Designing a minibinder for a Eubacteriales WXG100 protein

A lone tryptophan marks one end of the binding site on this target, a Eubacteriales member of the WXG100 family (proteins of about 100 residues with a WXG motif). The site is mostly helical, with many hydrophobic side chains and several charged ones.

Target sequence: MAEITVNSEGLRSTAGVFEEVKKNIQTLLADIQNEMDNVKQNYKGEEADDLYNRFSQLSDDFEERGKVIQEYADFLKETADDWDRVGKDNAGDISGMETDA

The binder has 78 residues and forms two helices joined by a loop.

Starting binder sequence: EAKSKLKKALERFEKLEEDADELPELARKLRKVEDLPEGVNPDPEEFEDMKKDFKKQKKDVVEEMEKEEKKEKKDDDD

Computed backbone of the complex, before any changes:
Amino acid sequence: MAEITVNSEGLRSTAGVFEEVKKNIQTLLADIQNEMDNVKQNYKGEEADDLYNRFSQLSDDFEERGKVIQEYADFLKETADDWDRVGKDNAGDISGMETDA
Amino acid sequence: EAKSKLKKALERFEKLEEDADELPELARKLRKVEDLPEGVNPDPEEFEDMKKDFKKQKKDVVEEMEKEEKKEKKDDDD
């Protein structure tokens, strides 16, 4: 009988990966922004301006996408908390008799 | 100097692609978890679009670097 279908720690780990990837991408985009600022200051031309503008739009788009990623990570953590609460209440009294740890 | 900054940006874009590549896989795995509310569920295709945007920008950076090198070998400037 499969009483546990999803591991709450697995959900939390996955939420952590979403958050870490989001933060890594945010940091990389910020670093790239600084590099592009320097390129624009030292390299003048329509193509350099166009490259800079396309990057700025990409970075703006990611700010919205990053918020969605964070909301999903938060939802996973809330779901994991709910699963811990349900699982802990049901098994708390008997585990000491069969645990061989 | 502009070339050095573009090279650093290229290295960072390569990392962006690696990180972005993980997101659609994670979203697909999570879609197998059936108790997820629809209101906050990221679509794997949104992450694929984001990957395409990062890859395109990386390609633009590579093309700009190649232009800097081509200015030394320019042949058809009539």

Each candidate is made from the best design so far, called the working design, and is compared with it. All structures and all shifts in binding are computed predictions, unchecked by experiment. Target residues are marked as such, and all others belong to the binder.

Problem 1. In the first helix, K5 rests on target N38, while R12 lies against target L28, D31 and I32 and forms salt bridges with target D31 and E35. Loop residue V40 grazes target Y72. What do K5I, R12F and V40K do together?

Solution. They are predicted to impair binding severely, and the starting design stays. No reliable bound arrangement emerges. Losing two salt bridges may contribute, but this candidate cannot separate the three mutations.

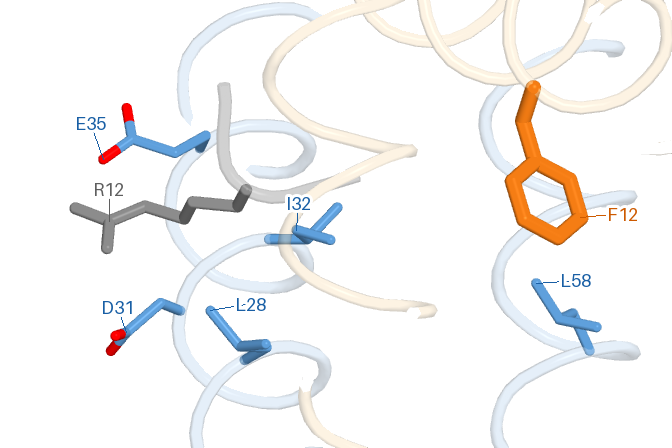
R12F overlaid on the earlier pose, with the old side chain gray, the new one orange and target L28, D31, I32, E35 and L58 blue. These views use one predicted model apiece and draw its polar contacts as dashes; the description keeps to bonds found in a majority of the models.

Problem 2. E22, in the first helix, only brushes target V17 and V21. How does E22I fare?

Solution. It is predicted to impair binding and is dropped. The binder's placement becomes uncertain. Isoleucine would seem to suit two valines, so the contacts do not explain this result.

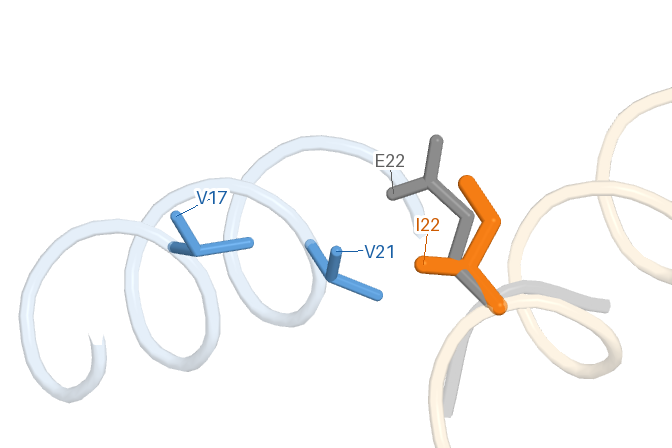
E22I beside target V17 and V21.

Problem 3. E68, late in the second helix, leans on target Y43. What follows from E68L?

Solution. The mutation is predicted to impair binding, so E68 stays. Leucine still meets target Y43, and E72 joins it, while M50 loses contact with target F62. That distant loss may matter, though the cause is unclear.

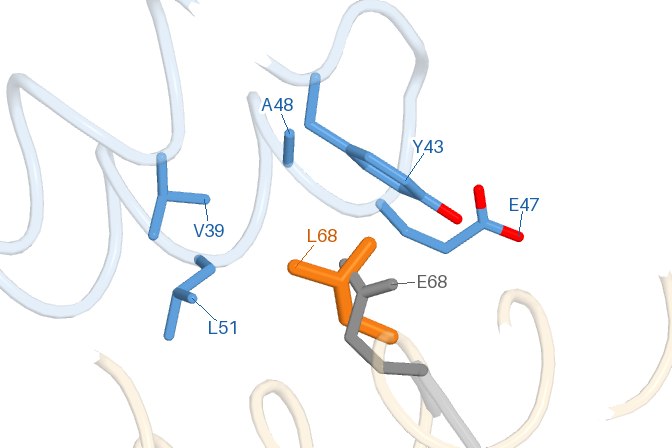
E68L near target Y43, E47 and L51, with the old binder overlaid on the new pose.

Problem 4. M50, in the second helix, sits against target F62 and R65. What is the effect of M50I?

Solution. This change is predicted to impair binding greatly and is discarded. The complex cannot be modelled with confidence. Isoleucine branches close to the backbone, so it may fit here less comfortably than flexible methionine.

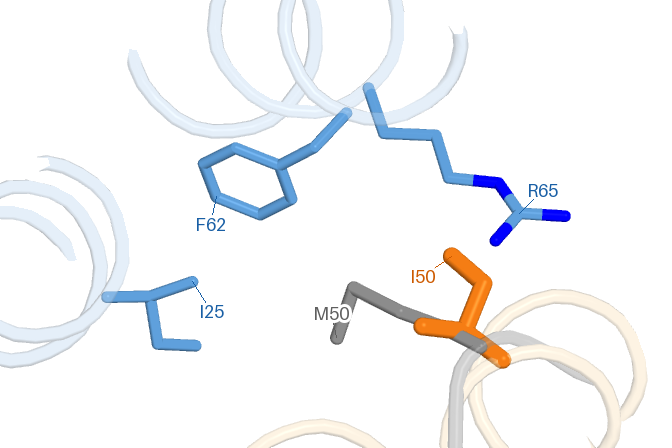
M50I overlaid on the earlier pose, with target I25, F62 and R65.

Problem 5. In the first helix, E22 skims target V17 and V21, and L26 contacts target V17 and F18. In the second, E46 has no steady partner, and K67 forms a salt bridge with target E47. What comes of combining E22D, L26F, E46L and K67F?

Solution. The set is predicted to impair binding sharply, and none of it is kept. No dependable pose is found. Crowding at position 26 and the lost salt bridge are both possible causes.

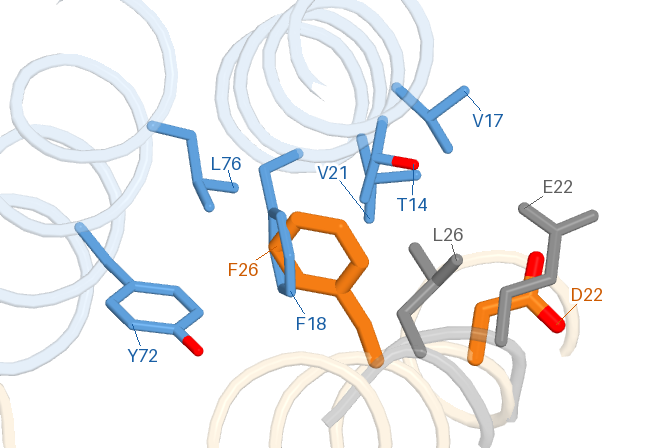
L26F and E22D overlaid on the earlier pose, near target T14, V17, F18 and V21.

Problem 6. L6, early in the first helix, touches target V39. How does L6R compare?

Solution. Arginine is predicted to impair binding severely, so leucine remains. The binder has no clear placement, perhaps because a charged group is costly beside a nonpolar valine.

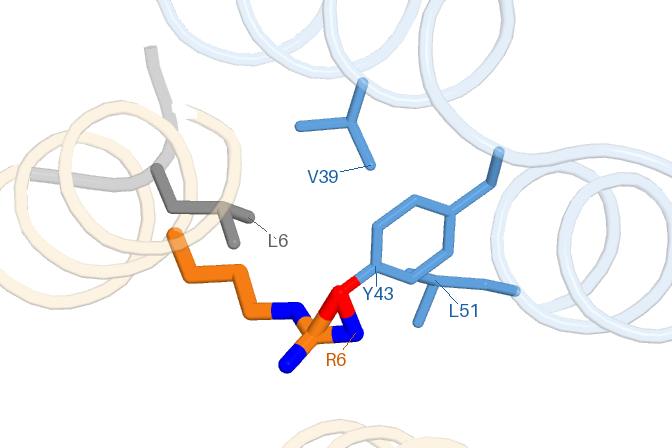
L6R with target V39, Y43 and L51.

Problem 7. A27, in the first helix, makes no lasting contact with the target. What happens with A27L?

Solution. The candidate is set aside, as it is predicted to impair binding greatly. There is no trustworthy complex to inspect. A larger side chain might disturb the binder's own packing, but the contacts offer no explanation.

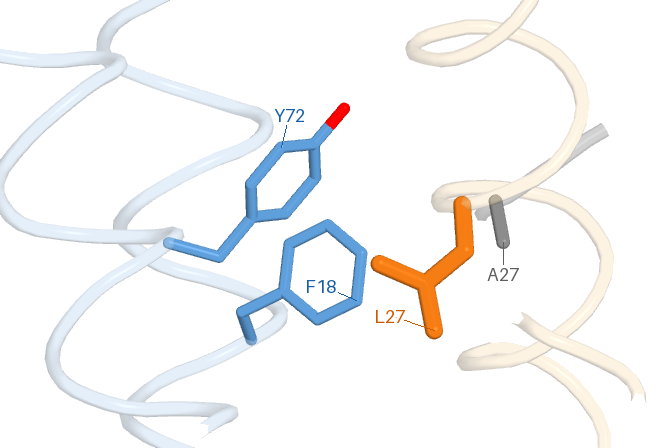
A27L overlaid on the earlier pose, with target F18 and Y72.

Problem 8. Along the first helix, A9 lightly touches target I32 and E35, L16 nestles among target I25, L28 and L29, and L26 meets target V17 and F18. What do A9D, L16I and L26N do?

Solution. Together they are predicted to impair binding strongly, and the working design stands. The pose is unresolved. An acid near target E35, altered branching at position 16 or a polar group against target F18 could each be responsible.

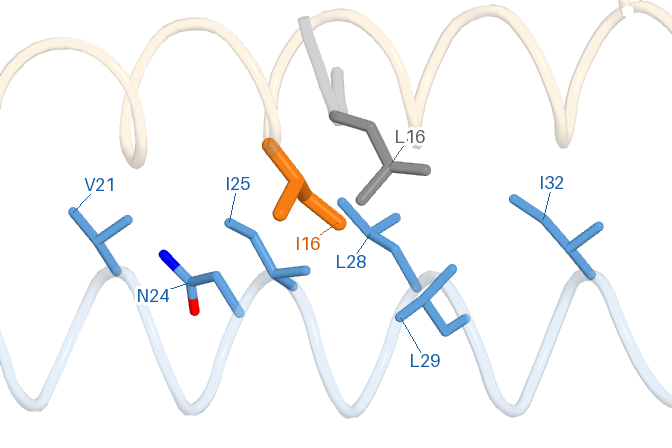
L16I overlaid on the earlier pose, among target I25, L28, L29 and I32.

Problem 9. R12 still lies on target L28, D31 and I32, with salt bridges to target D31 and E35. Loop residue N41 grazes target Y72, and V61 in the second helix grazes target L51. How do R12H, N41M and V61T fare?

Solution. They are predicted to improve binding, and all three enter the working design. H12 keeps arginine's packing partners and replaces the salt bridges with a hydrogen bond to target E35. M41 and T61 remain marginal contacts, while L36 shifts from target F75 to target L11. The salt bridges appear dispensable, although no single mutation can take the credit.

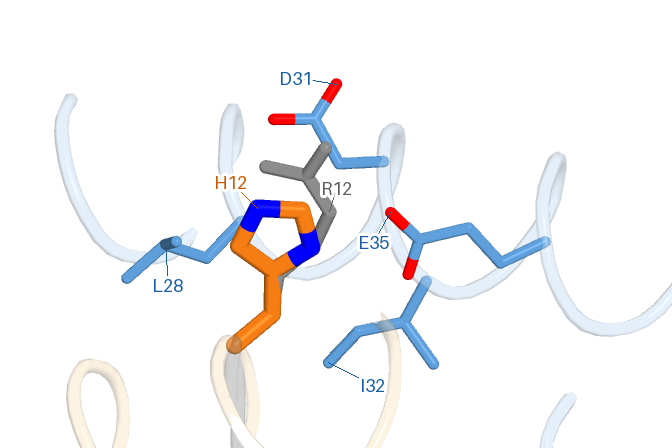
R12H with target L28, D31, I32 and E35.

Problem 10. A2, in the first helix, and E68 both touch target Y43. L16 sits among target I25, L28 and L29, and D19 now only skims target V21, N24, I25 and L28. What results from A2N, L16R, D19N and E68L?

Solution. This combination is predicted to impair binding severely and is dropped. It gives no convincing pose. Burying a charge at position 16 is a plausible cause, and E68L is already unfavorable alone in candidate 3.

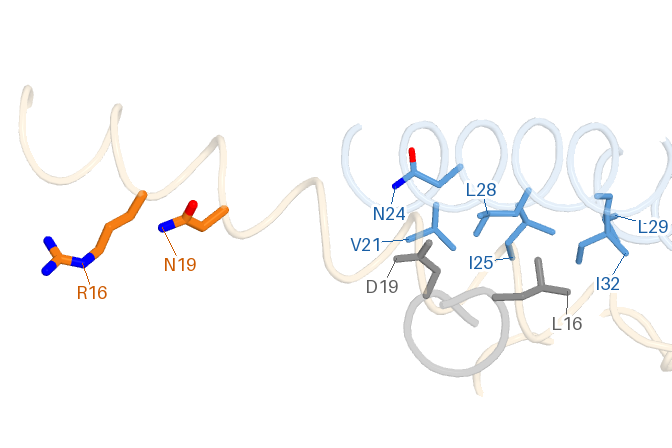
L16R and D19N overlaid on the earlier pose, near target N24, I25, L28 and L29.

Problem 11. A2 presents its methyl group to target Y43. What does A2L do alone?

Solution. In this working design it is predicted to impair binding greatly, and it is not adopted. The binder cannot be placed reliably. Leucine usually packs well with tyrosine, so the result is unexplained.

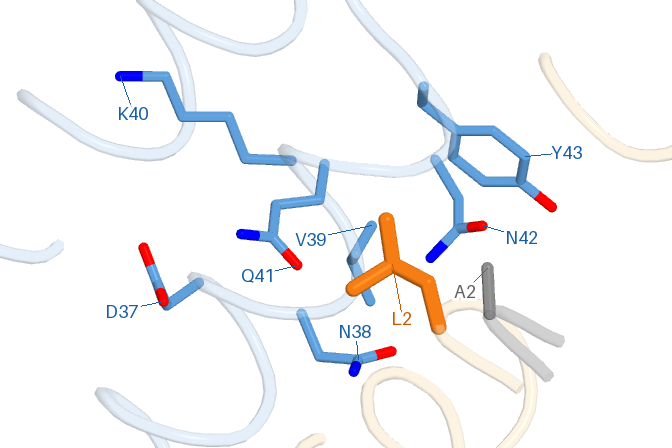
A2L overlaid on the earlier pose, near target N38, V39, N42 and Y43.

Problem 12. Loop residue P37 rests on target F75. In the second helix, Q57 lies against target F55 and L58, and E68 against target Y43. What is the outcome of P37L, Q57I and E68F?

Solution. The trio is predicted to impair binding sharply and is left behind. No credible complex results. Removing proline may loosen the loop, though either helix mutation could also contribute.

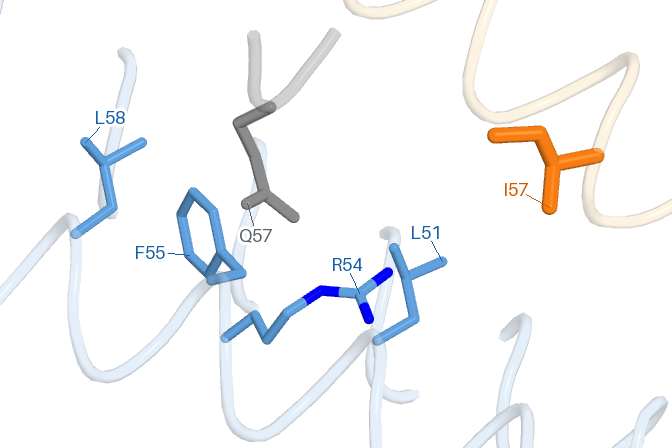
Q57I overlaid on the earlier pose, with target L51, R54, F55 and L58.

Problem 13. E1 has no stable contact, and A2 touches target Y43. In the loop, D35 lies against target W83, the lone tryptophan, and V40 now meets target F75. What do E1S, A2L, D35S and V40K do together?

Solution. The four are predicted to improve binding and are carried forward. L2 reaches both target V39 and Y43, as L6 leaves target V39. S1 stays free, and S35 and K40 keep their predecessors' partners. L36 and M41 gain target F75, and A27 gains target Y72. Closer loop packing may explain the gain. Since A2L alone is strongly unfavorable, its effect seems to depend on the accompanying mutations.

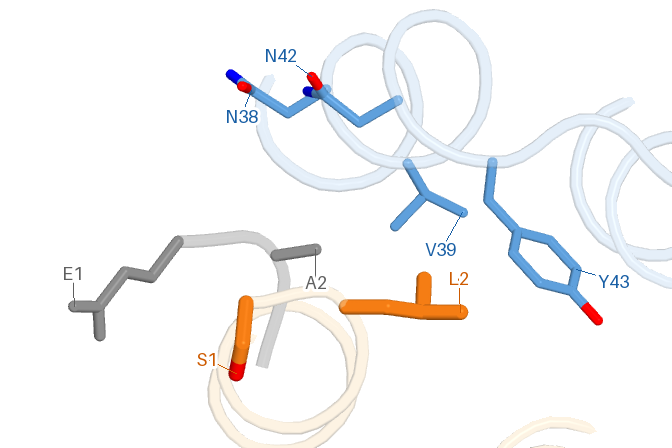
A2L and E1S with target N38, V39, N42 and Y43.

Problem 14. P37 still sits against target F75. How does P37T fare?

Solution. Threonine is predicted to impair binding severely, so proline stays. The bound arrangement becomes uncertain. Proline's ring probably both restrains the loop and offers a nonpolar face to the phenylalanine, which would also fit candidate 12.

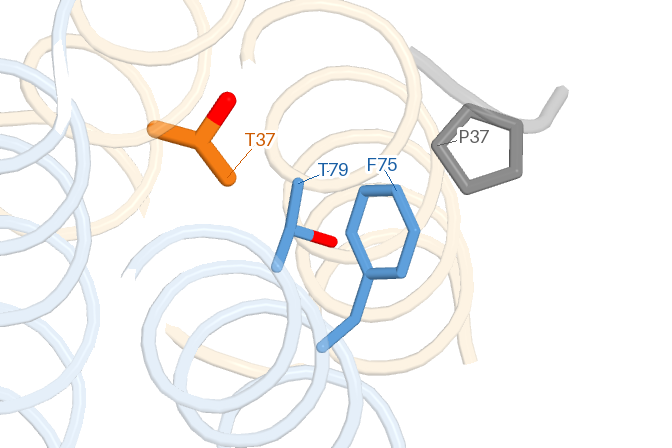
P37T overlaid on the earlier pose, with target F75 and T79.

Problem 15. K5, in the first helix, rests on target N38. What does K5I do alone?

Solution. It is predicted to improve binding and joins the working design. I5 keeps target N38 and adds target E35 and V39. D19 gains target N24 and M41 gains target L76, while L23 loses target I69. A9 and H12 give up hydrogen bonds to target E35, although A9 now packs against it. Broader nonpolar contact probably outweighs these losses. With K5I and V40K both accepted, R12F becomes the main suspect in candidate 1, though the surrounding sequence differs.

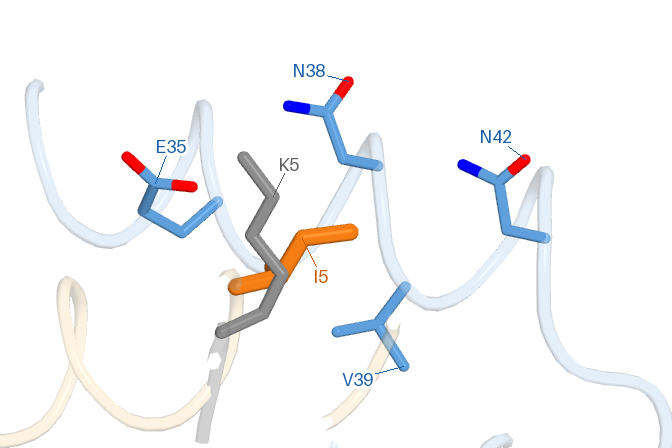
K5I with target E35, N38, V39 and N42.

Problem 16. In the first helix, K8 touches target E35, D19 touches target N24, and R31 has no regular partner. What follows from K8R, D19R and R31E?

Solution. Binding is predicted to stay about the same, and the working design is retained. R8 adds a salt bridge to target E35, and R19 contacts target V21 and N24, hydrogen bonding to the latter. Packing in and near the loop shows both gains and losses. The new polar bonds may do little more than replace bonds to water.

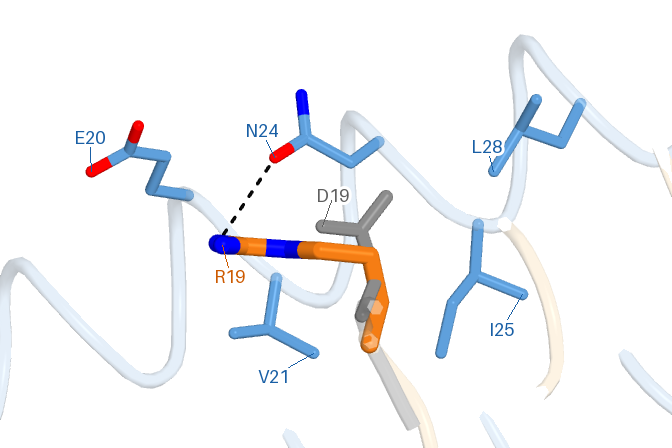
D19R with target E20, V21, N24, I25 and L28.

Problem 17. D19 touches target N24, M50 lies on target F62 and R65, and D60 in the second helix forms a salt bridge with target R54. What comes of D19R, M50I and D60N?

Solution. They are predicted to impair binding and are not kept. R19 repeats its contacts from candidate 16, I50 retains methionine's partners, and N60 trades the salt bridge for a hydrogen bond and packing. F54 gains target F62, but H12 loses target L28 and M41 loses target L76. M50I is a likely contributor given candidate 4, and the lost charge pair may add to the cost.

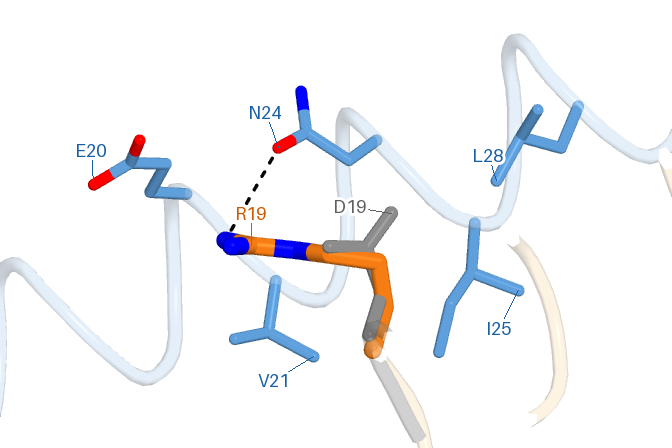
D19R beside target E20, V21, N24, I25 and L28.

The best design is candidate 15, which carries E1S, A2L, K5I, R12H, D35S, V40K, N41M and V61T. Together these are predicted to improve binding greatly over the start, and the interface is modelled with confidence.

Final binder sequence: SLKSILKKALEHFEKLEEDADELPELARKLRKVESLPEGKMPDPEEFEDMKKDFKKQKKDTVEEMEKEEKKEKKDDDD

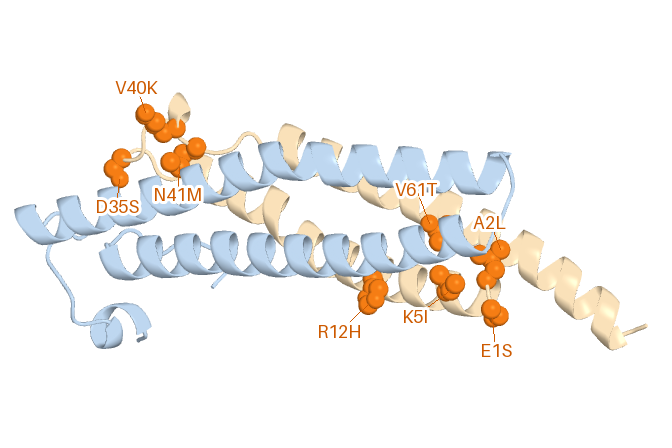
The whole final complex, with the target pale blue, the binder pale orange and side chains that differ from the start as orange spheres.

The predictions favor a long nonpolar face on the binder. In the first helix, F13 and L16 cover target I25, L28, L29, I32 and F55, while L23, L26 and L30 gather around target F18. I5 extends this face to target V39, as does L2, which is favored only alongside other mutations. Histidine serves at position 12, where nonpolar and acidic target residues meet.

In the loop, the predictions favor proline at position 37 against target F75, supported by K40 and M41, with S35 and L36 on target W83. In the second helix, they favor flexible methionine at position 50, flanked by the untested aromatics F47 and F54. Acidic D53 and D60 pair with target R65 and R54, and basic K67 pairs with target E47.

The single mutations argue against arginine at position 6, isoleucine at 22 or 50, leucine at 27 or 68, and threonine at 37. Combined mutations suggest, less firmly, avoiding charge at 9 or 16, phenylalanine at 12, and bulky or polar replacements at 26. Overall, the predictions favor preserving the shapes of the central hydrophobic side chains while extending the packing at the start of the first helix and in the loop.